# Editing a minibinder against a Chitinivorax phospholipid transport system transporter-binding protein

Target sequence: MRISLSGNLTYREAAKVLEQVTEQLTTPETVLDMQAVGDVDSSVIALLLAWMRRANERSIILRCERAPDNVLSLAALYGTESLLPLTGRHE

Starting minibinder: MKIKDFIKEVKERVKKIKNKKVLEHGVYEIYSNLSSIENGNEDELSDEEVEEFRFMIRSFEEIDEYLSKQ

Modelled complex:
Amino acid sequence: MRISLSGNLTYREAAKVLEQVTEQLTTPETVLDMQAVGDVDSSVIALLLAWMRRANERSIILRCERAPDNVLSLAALYGTESLLPLTGRHE
Amino acid sequence: MKIKDFIKEVKERVKKIKNKKVLEHGVYEIYSNLSSIENGNEDELSDEEVEEFRFMIRSFEEIDEYLSKQ
Repeated sequence: MRISLSGNLTYREAAKVLEQVTEQLTTPETVLDMQAVGDVDSSVIALLLAWMRRANERSIILRCERAPDNVLSLAALYGTESLLPLTGRHE
Repeated sequence: MKIKDFIKEVKERVKKIKNKKVLEHGVYEIYSNLSSIENGNEDELSDEEVEEFRFMIRSFEEIDEYLSKQ
């Protein structure tokens, strides 16, 4: 299953996006496509960690594709790269 | 809710955060966003805004907890 994230992922959107994506975590393999994501703040890292935790609870393999550089930079800032299954837009 | 009252809640929850990166960058973002709202001549948060900030605080608490287990 493929879920496309779009728009800004900041604190203003985070609770709604968390719920919407979490409800879609229903298949054993799910990909979050982040190509259309715009501005982010640190809440994006919390979203990803929360989604990973919920996926583990449901035995879902979750991966993220085409994460923008700003998401990758925040993951590195917090030292969470090894736990977030992120691949960037630049191969 | 008055921003001054909400700041009391933020201070109480932030006391438990241990990770320096979370404090330096995460908590700073919370205070920066609250300051921007006050500079817009608003001194209250709507119920939706309170929930948004509470989600952000909870998110940083989760990041802090995660990093403490590494």

Every structure and binding outcome here is a computer prediction, and none was measured in an experiment.

## Glutamate 52 to glutamine, tyrosine 66 to alanine

The first variant changed glutamate 52 to glutamine and tyrosine 66 to alanine, both in the binder's third helix. Glu52 had rested against the target's Tyr11 and Arg12, forming a salt bridge with the arginine, while Tyr66 lay on the target's Leu83.

The variant scored above the starting design and became the parent for further edits. Gln52 kept both neighbors and traded the salt bridge for a hydrogen bond to Arg12's backbone, and Ala66 settled against the target's Leu49. Either edit may have helped, but neither the salt bridge nor the large ring appeared essential.

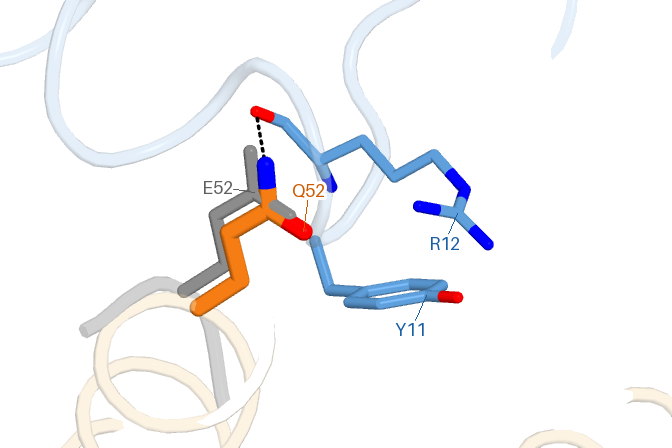
Glutamate 52 to glutamine beside Tyr11 and Arg12, with the old side chain gray, the new one orange and target residues blue. Each close-up shows one of several predicted models, with close polar atoms joined by dashes; some don't hold up in repeat predictions, and the text doesn't count them.

## Methionine 56 to leucine

One turn along from position 52, methionine 56 became leucine. The methionine had leaned on the target's Tyr11.

The modelled interaction got stronger, and the edit was kept. Leu56 still met Tyr11, although the binder's Ile63 lost touch with the target's Ala46 and Leu49. Leucine is less flexible than methionine, so it may have offered the ring a better-defined hydrophobic surface.

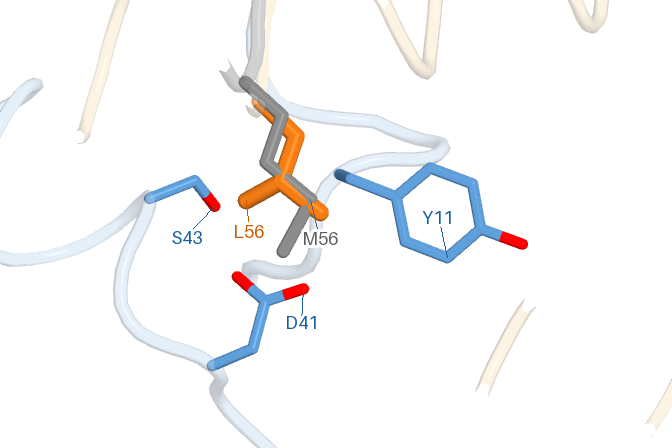
Methionine 56 to leucine, with the target's Tyr11, Asp41 and Ser43.

## Glutamate 29 to proline, phenylalanine 55 to leucine

This variant paired glutamate 29 to proline, in the second helix, with phenylalanine 55 to leucine, in the third. Glu29 had hydrogen-bonded to the side chain and backbone of the target's Ser42, close to the negatively charged Asp41. Phe55 had covered the target's Ala14, Ala15, Leu18 and Leu47.

The result scored far below the parent and was dropped. No reliable bound arrangement emerged. Proline cannot make glutamate's hydrogen bonds and tends to disrupt helices, while leucine covers less surface than phenylalanine, so both edits were plausible causes.

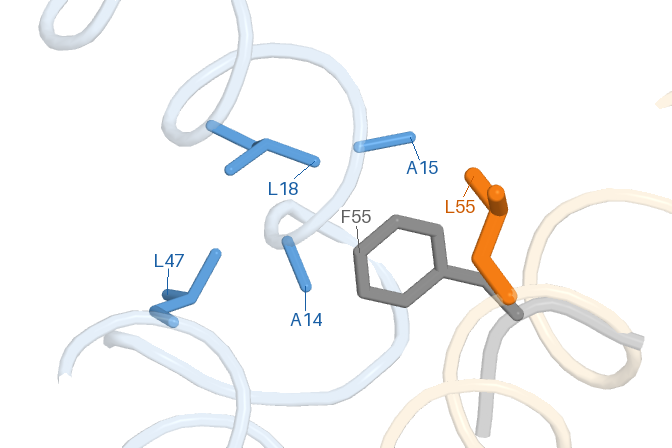
Phenylalanine 55 to leucine, with the variant overlaid on the parent's pose near the target's Ala14, Ala15, Leu18 and Leu47.

## Valine 22 to isoleucine, phenylalanine 55 to isoleucine

Next came valine 22 to isoleucine and phenylalanine 55 to isoleucine. From the second helix, Val22 had touched the target's Tyr78, while Phe55 occupied its hydrophobic patch.

The pair was predicted to weaken binding, so the parent stayed. Ile22 still reached Tyr78, but Ile55 retained only Ala15 from that patch. A short, branched side chain probably could not span what the ring had, though the edit at 22 may also have contributed.

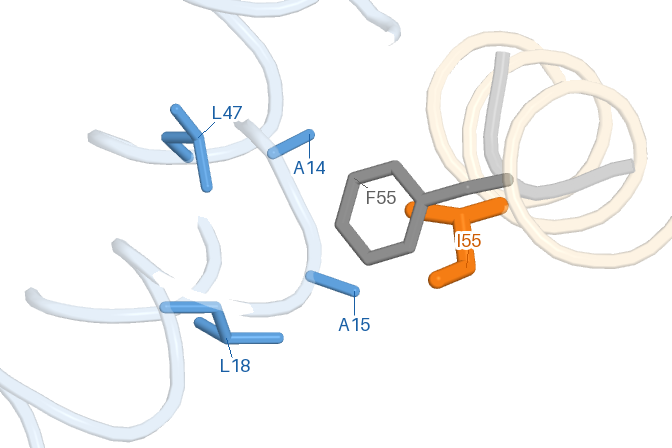
Phenylalanine 55 to isoleucine, facing the target's Ala14, Ala15, Leu18 and Leu47.

## Phenylalanine 53 to leucine

The binder's phenylalanine 53, which sat against the target's Tyr11 from the third helix, was changed to leucine.

This edit was computed to be favorable and was carried forward. Leu53 touched the same tyrosine, so the contacts alone did not explain the gain. A smaller hydrophobic side chain may simply have fitted more easily beside the ring.

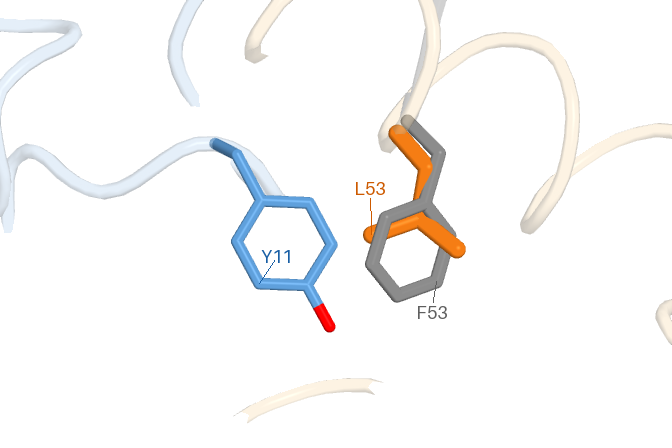
Phenylalanine 53 to leucine, next to the target's Tyr11.

## Isoleucine 63 to threonine, alanine 66 to glutamate

Two third-helix positions turned polar: isoleucine 63 to threonine and alanine 66 to glutamate. Ile63 had nestled against the target's Ile45 and Tyr78, and Ala66 against its Leu49.

The modelled interaction got much weaker, and neither edit was kept. Thr63 only grazed the target's Ile45, Leu49 and Thr80. Glu66 stayed on Leu49 and added a salt bridge to the target's Arg53. That charge pair was not enough, perhaps because polar groups suited this largely hydrophobic surface poorly.

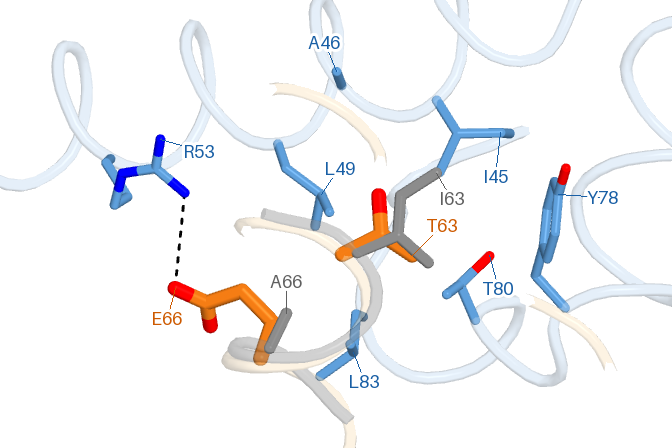
Isoleucine 63 to threonine and alanine 66 to glutamate, among target residues including Ile45, Leu49, Arg53 and Tyr78.

## Asparagine 33 to isoleucine, isoleucine 63 to tyrosine

Here the edits were asparagine 33 to isoleucine and isoleucine 63 to tyrosine. Asn33, in the second helix, had bordered the target's Tyr11, and Ile63 had contacted its Ile45 and Tyr78.

Scoring far below the parent, the variant was set aside. Its placement on the target was uncertain. Tyrosine may have been too bulky at 63, or the small polar residue at 33 may have mattered.

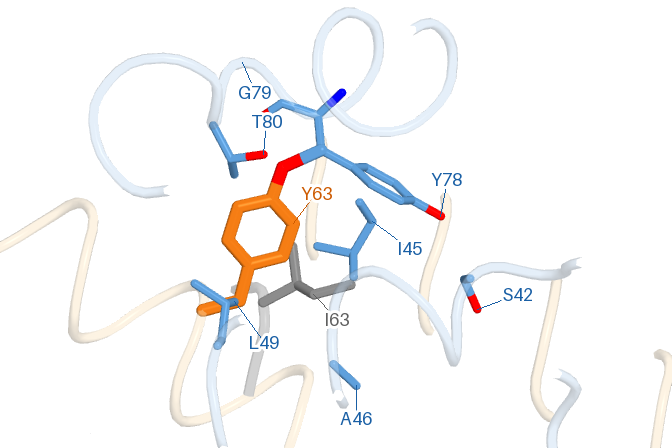
Isoleucine 63 to tyrosine, with nearby target residues including Ser42, Ile45, Leu49 and Tyr78.

## Lysine 2 to leucine, leucine 67 to lysine

This variant combined lysine 2 to leucine with leucine 67 to lysine. Lys2, in a loop at the start of the binder, had no consistent target contact. Leu67, late in the third helix, had touched the target's Thr80.

The combination was predicted to strengthen binding and became the parent. Lys67 lay along the target's Tyr78 and Thr80 and hydrogen-bonded to the backbone of Tyr78 and Gly79. The binder's Gln70 also gained a hydrogen bond to the target's Ser82. Leu2 stayed clear of the interface, making the lysine, whose amine suits backbone oxygens, the likelier contributor, though it was not tested alone.

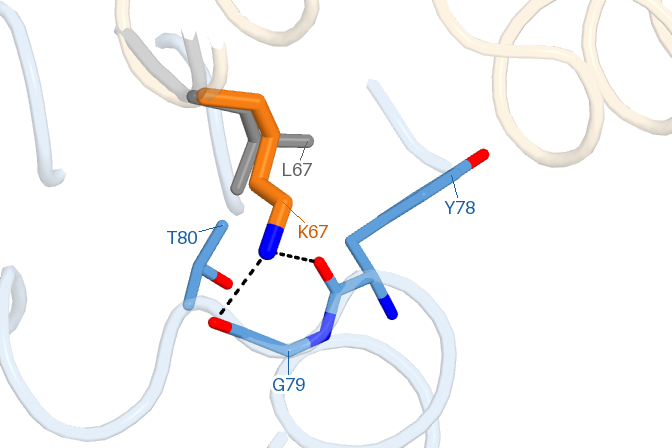
Leucine 67 to lysine, alongside the target's Tyr78, Gly79 and Thr80.

## Valine 22 to leucine, leucine 53 to phenylalanine

Valine 22 became leucine, and the binder's leucine 53 returned to phenylalanine. The outgoing residues had touched the target's Tyr78 and Tyr11, respectively.

These edits were computed to be strongly unfavorable and were discarded. Each new residue kept its tyrosine partner, but the binder's Phe55 slipped off the target's Ala14, Ala15 and Ser43 and onto Ala46. Extra bulk may have shifted the binder, consistent with the earlier preference for leucine at 53.

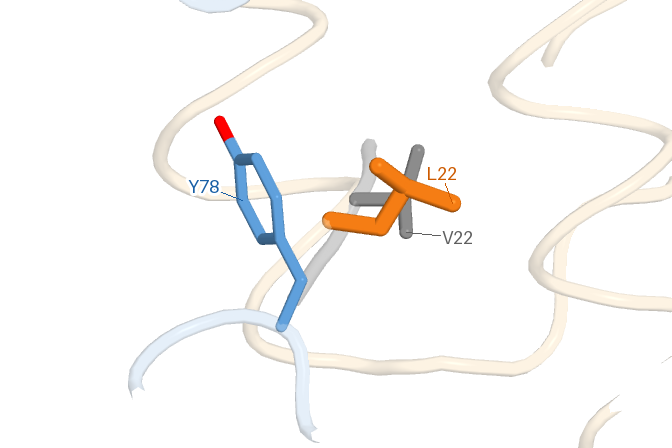
Valine 22 to leucine, beside the target's Tyr78.

## Lysine 21 to tyrosine, asparagine 33 to phenylalanine

Two rings entered the second helix, through lysine 21 to tyrosine and asparagine 33 to phenylalanine. Lys21 had rested on the target's Leu77, and Asn33 on its Tyr11.

The variant fell far below the parent, which was retained. No dependable complex was predicted. Crowding near Tyr11 was one possibility, but the two edits could not be separated.

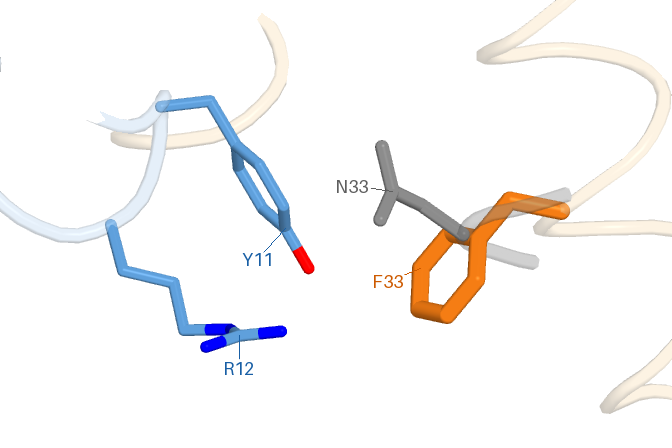
Asparagine 33 to phenylalanine, with the variant superimposed on the parent's pose by the target's Tyr11 and Arg12.

## Valine 22 to alanine, isoleucine 37 to methionine

Also in the second helix, valine 22 to alanine was tried with isoleucine 37 to methionine. Val22 had met the target's Tyr78, whereas Ile37 only brushed its Tyr11.

The pair was predicted to weaken binding sharply and went no further. Ala22 made only glancing contact with the target's Leu77 and Tyr78, and Met37 remained marginal. The binder's Phe55 also lost the target's Ala15 and Ser43. Valine may have been a well-sized spacer against Tyr78, although every replacement came with a second edit.

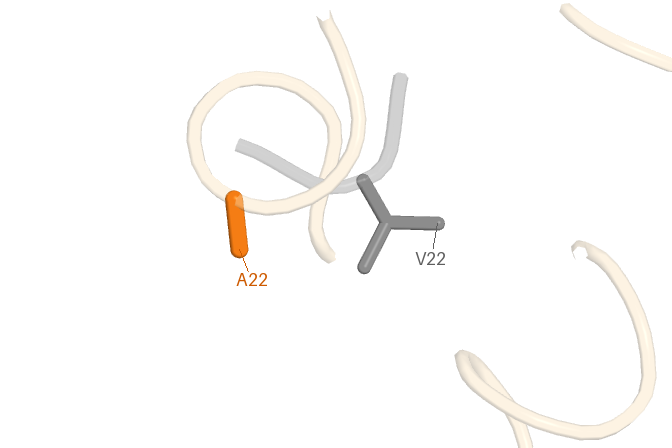
Valine 22 to alanine, with the parent laid onto the variant's pose and no target residue close enough to draw.

## Asparagine 33 to aspartate, glutamate 48 to leucine

The edits here were asparagine 33 to aspartate and glutamate 48 to leucine. Asn33 had adjoined the target's Tyr11, while Glu48, in the third helix, had no stable partner on the target.

The variant scored far below the parent and was abandoned. Once more, the binder could not be placed with confidence. Aspartate is about asparagine's size, so its charge, perhaps repelled by the target's Asp41, was a likelier problem than bulk. Leu48 could also have played a part.

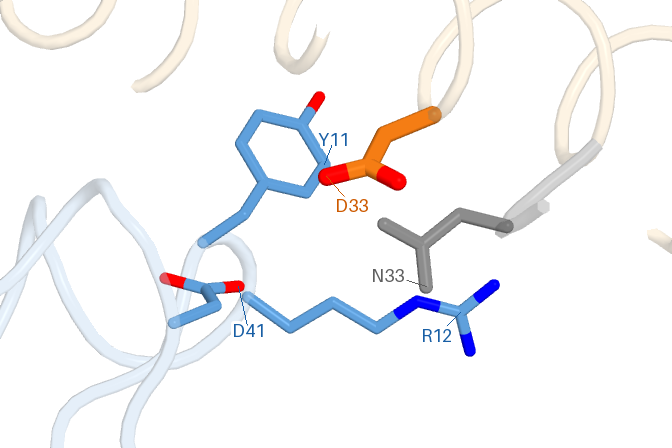
Asparagine 33 to aspartate, with the target's Tyr11, Arg12 and Asp41.

## Lysine 21 to leucine

A single edit changed lysine 21, which lay against the target's Leu77, to leucine.

Predicted binding was essentially unchanged, and the parent kept its lysine. Leu21 maintained the contact, while the binder's Lys67 lost its hydrogen bond to the target's Gly79. Position 21 appeared to supply a nonpolar surface more than a charge.

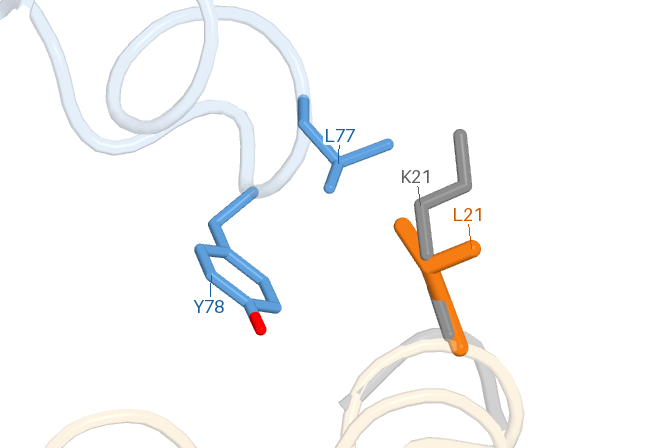
Lysine 21 to leucine, near the target's Leu77 and Tyr78.

## Isoleucine 37 to phenylalanine, isoleucine 63 to tyrosine

This variant joined isoleucine 37 to phenylalanine with isoleucine 63 to tyrosine. Ile37 had skimmed the target's Tyr11, and Ile63 had sat against its Ile45 and Tyr78.

The edits were computed to be highly unfavorable, and the parent stood. The complex had no trustworthy geometry. Tyr63 had now given this result with different partner edits, suggesting, without proving, that its ring did not fit.

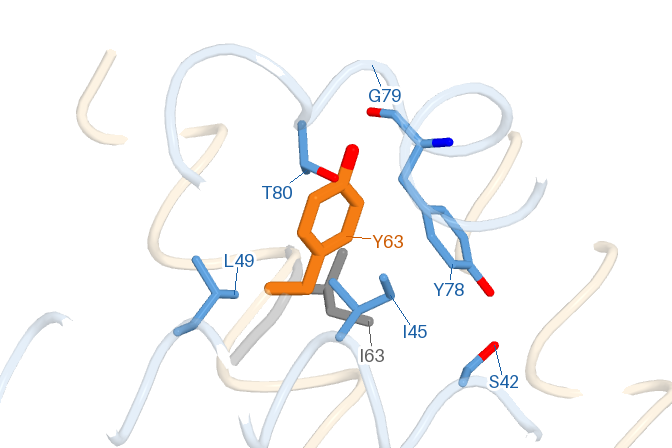
Isoleucine 63 to tyrosine, with the variant overlaid on the parent's pose among target residues including Ile45, Leu49 and Tyr78.

## Glutamate 29 to threonine

Glutamate 29 was changed to threonine on its own. It had pressed against the target's Ser42 and hydrogen-bonded to its side chain and backbone, despite the like charge of Asp41 nearby.

The modelled interaction became far weaker, so glutamate stayed. Thr29 made no lasting target contact. The binder's Ser59 picked up a hydrogen bond to Ser42, but Val22 lost the target's Tyr78, and Phe55 lost its Ser43 and Leu47. Threonine was probably too short to replace an anchor that helped position both helices.

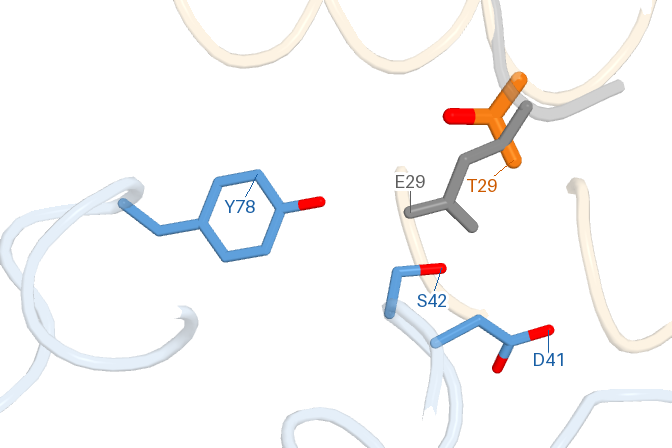
Glutamate 29 to threonine, with the target's Asp41, Ser42 and Tyr78.

## Glutamate 29 to alanine, phenylalanine 60 to leucine

Glutamate 29 to alanine was paired with phenylalanine 60 to leucine, in the third helix. Both original residues had touched the target's Ser42, the glutamate also through hydrogen bonds.

This variant landed far below the parent and was not kept. Ala29 no longer held the target, and Leu60 only brushed its Ser42 and Tyr78. Given the threonine result, losing Glu29's hydrogen bonds could have accounted for the drop.

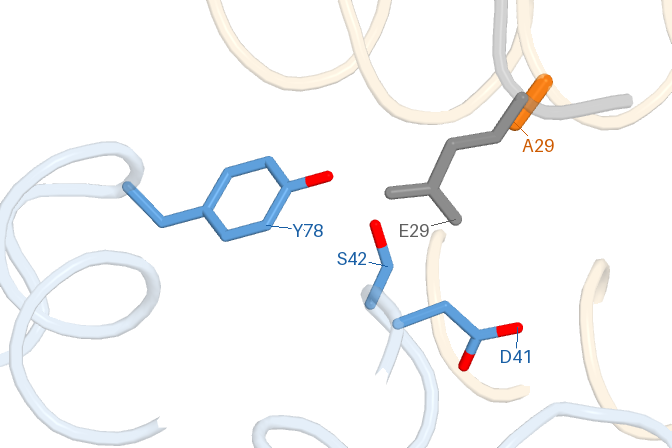
Glutamate 29 to alanine, facing the target's Asp41, Ser42 and Tyr78.

## Lysine 21 to arginine, isoleucine 63 to leucine

Two conservative edits followed, lysine 21 to arginine and isoleucine 63 to leucine. Lys21 had contacted the target's Leu77, and Ile63 its Ile45 and Tyr78.

They were predicted to weaken binding greatly, leaving the parent in place. Arg21 stayed on Leu77 and added a hydrogen bond to its backbone. Leu63 kept Tyr78 but exchanged Ile45 for the target's Thr80, and the binder's Phe55 lost the target's Ser43 and Leu47. Since position 21 had tolerated leucine, the altered branching at 63 seemed the likelier cause.

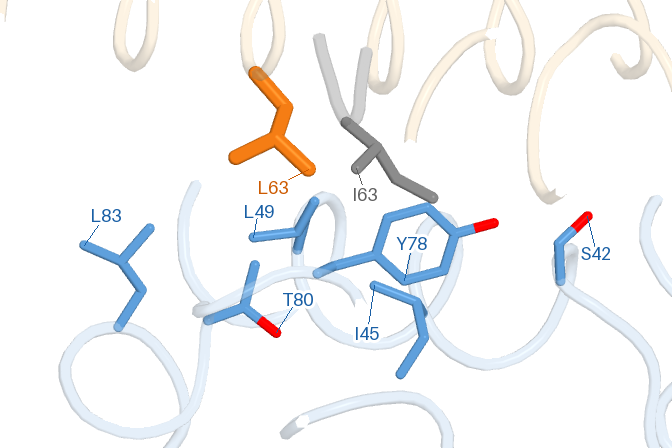
Isoleucine 63 to leucine, with target residues including Ile45, Leu49, Tyr78 and Thr80.

## Phenylalanine 60 to leucine, glutamate 62 to valine

In the third helix, phenylalanine 60 to leucine was combined with glutamate 62 to valine. Phe60 had rested on the target's Ser42, and Glu62 had formed a salt bridge with the target's Arg53.

The variant scored above the parent, and both edits were kept. Leu60 lightly touched the target's Ser42 and Tyr78, as Val62 did its Ala46 and Leu49. Elsewhere, the binder's Ile63 gained contact with Ser42 and Lys67 with Gly79, while Glu29 lay against Asp41 without the earlier close approach of their charges. Smaller side chains may have let the helix settle better, though neither edit was isolated.

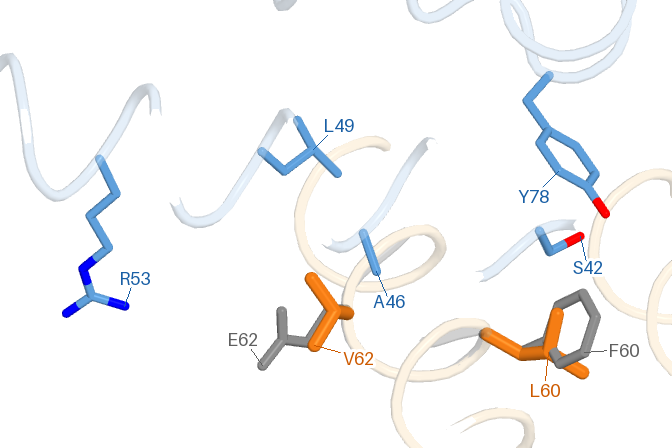
Glutamate 62 to valine and phenylalanine 60 to leucine, with the target's Ser42, Ala46, Leu49, Arg53 and Tyr78.

## The final design

That last variant was the best overall. It scored far above the starting design, with a confidently predicted interface, and carried the new residues Leu2, Gln52, Leu53, Leu56, Leu60, Val62, Ala66 and Lys67.

Final sequence: MLIKDFIKEVKERVKKIKNKKVLEHGVYEIYSNLSSIENGNEDELSDEEVEQLRFLIRSLEVIDEAKSKQ

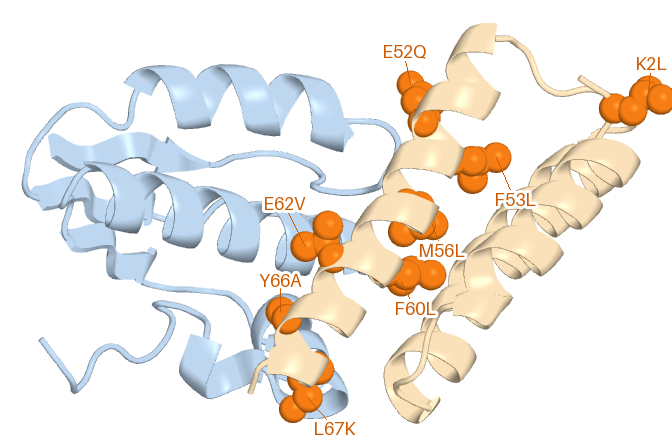
The final complex, with the target pale blue, the binder pale orange and side chains that differ from the start shown as orange spheres.

## What this target wants from a binder

The predictions favor a long hydrogen-bond acceptor, glutamate, at binder position 29 to reach the target's Ser42. They also favor phenylalanine at 55, spanning the target's Ala14, Ala15, Leu18 and Leu47, and isoleucine at 63, against its Ile45 and Tyr78. Only the case for Glu29 rests on an isolated edit.

Around the target's Tyr11, the modelled preference is for leucines at binder positions 53 and 56, with neutral amides at 33 and 52. Along the target's stretch from Leu77 to Thr80, the favored binder has valine at 22 and a lysine at 67 that bonds to the backbone, while 21 accepts lysine or leucine. Modest nonpolar residues appear to suit 60, 62 and 66.

The predictions argue against shortening Glu29 or restoring a ring at 53. More tentatively, they discourage shrinking Phe55, resizing Val22 and replacing Asn33 or Ile63. Salt bridges to the target's Arg12 and Arg53 appear dispensable, so close fit and well-placed hydrogen bonds look like the better investment.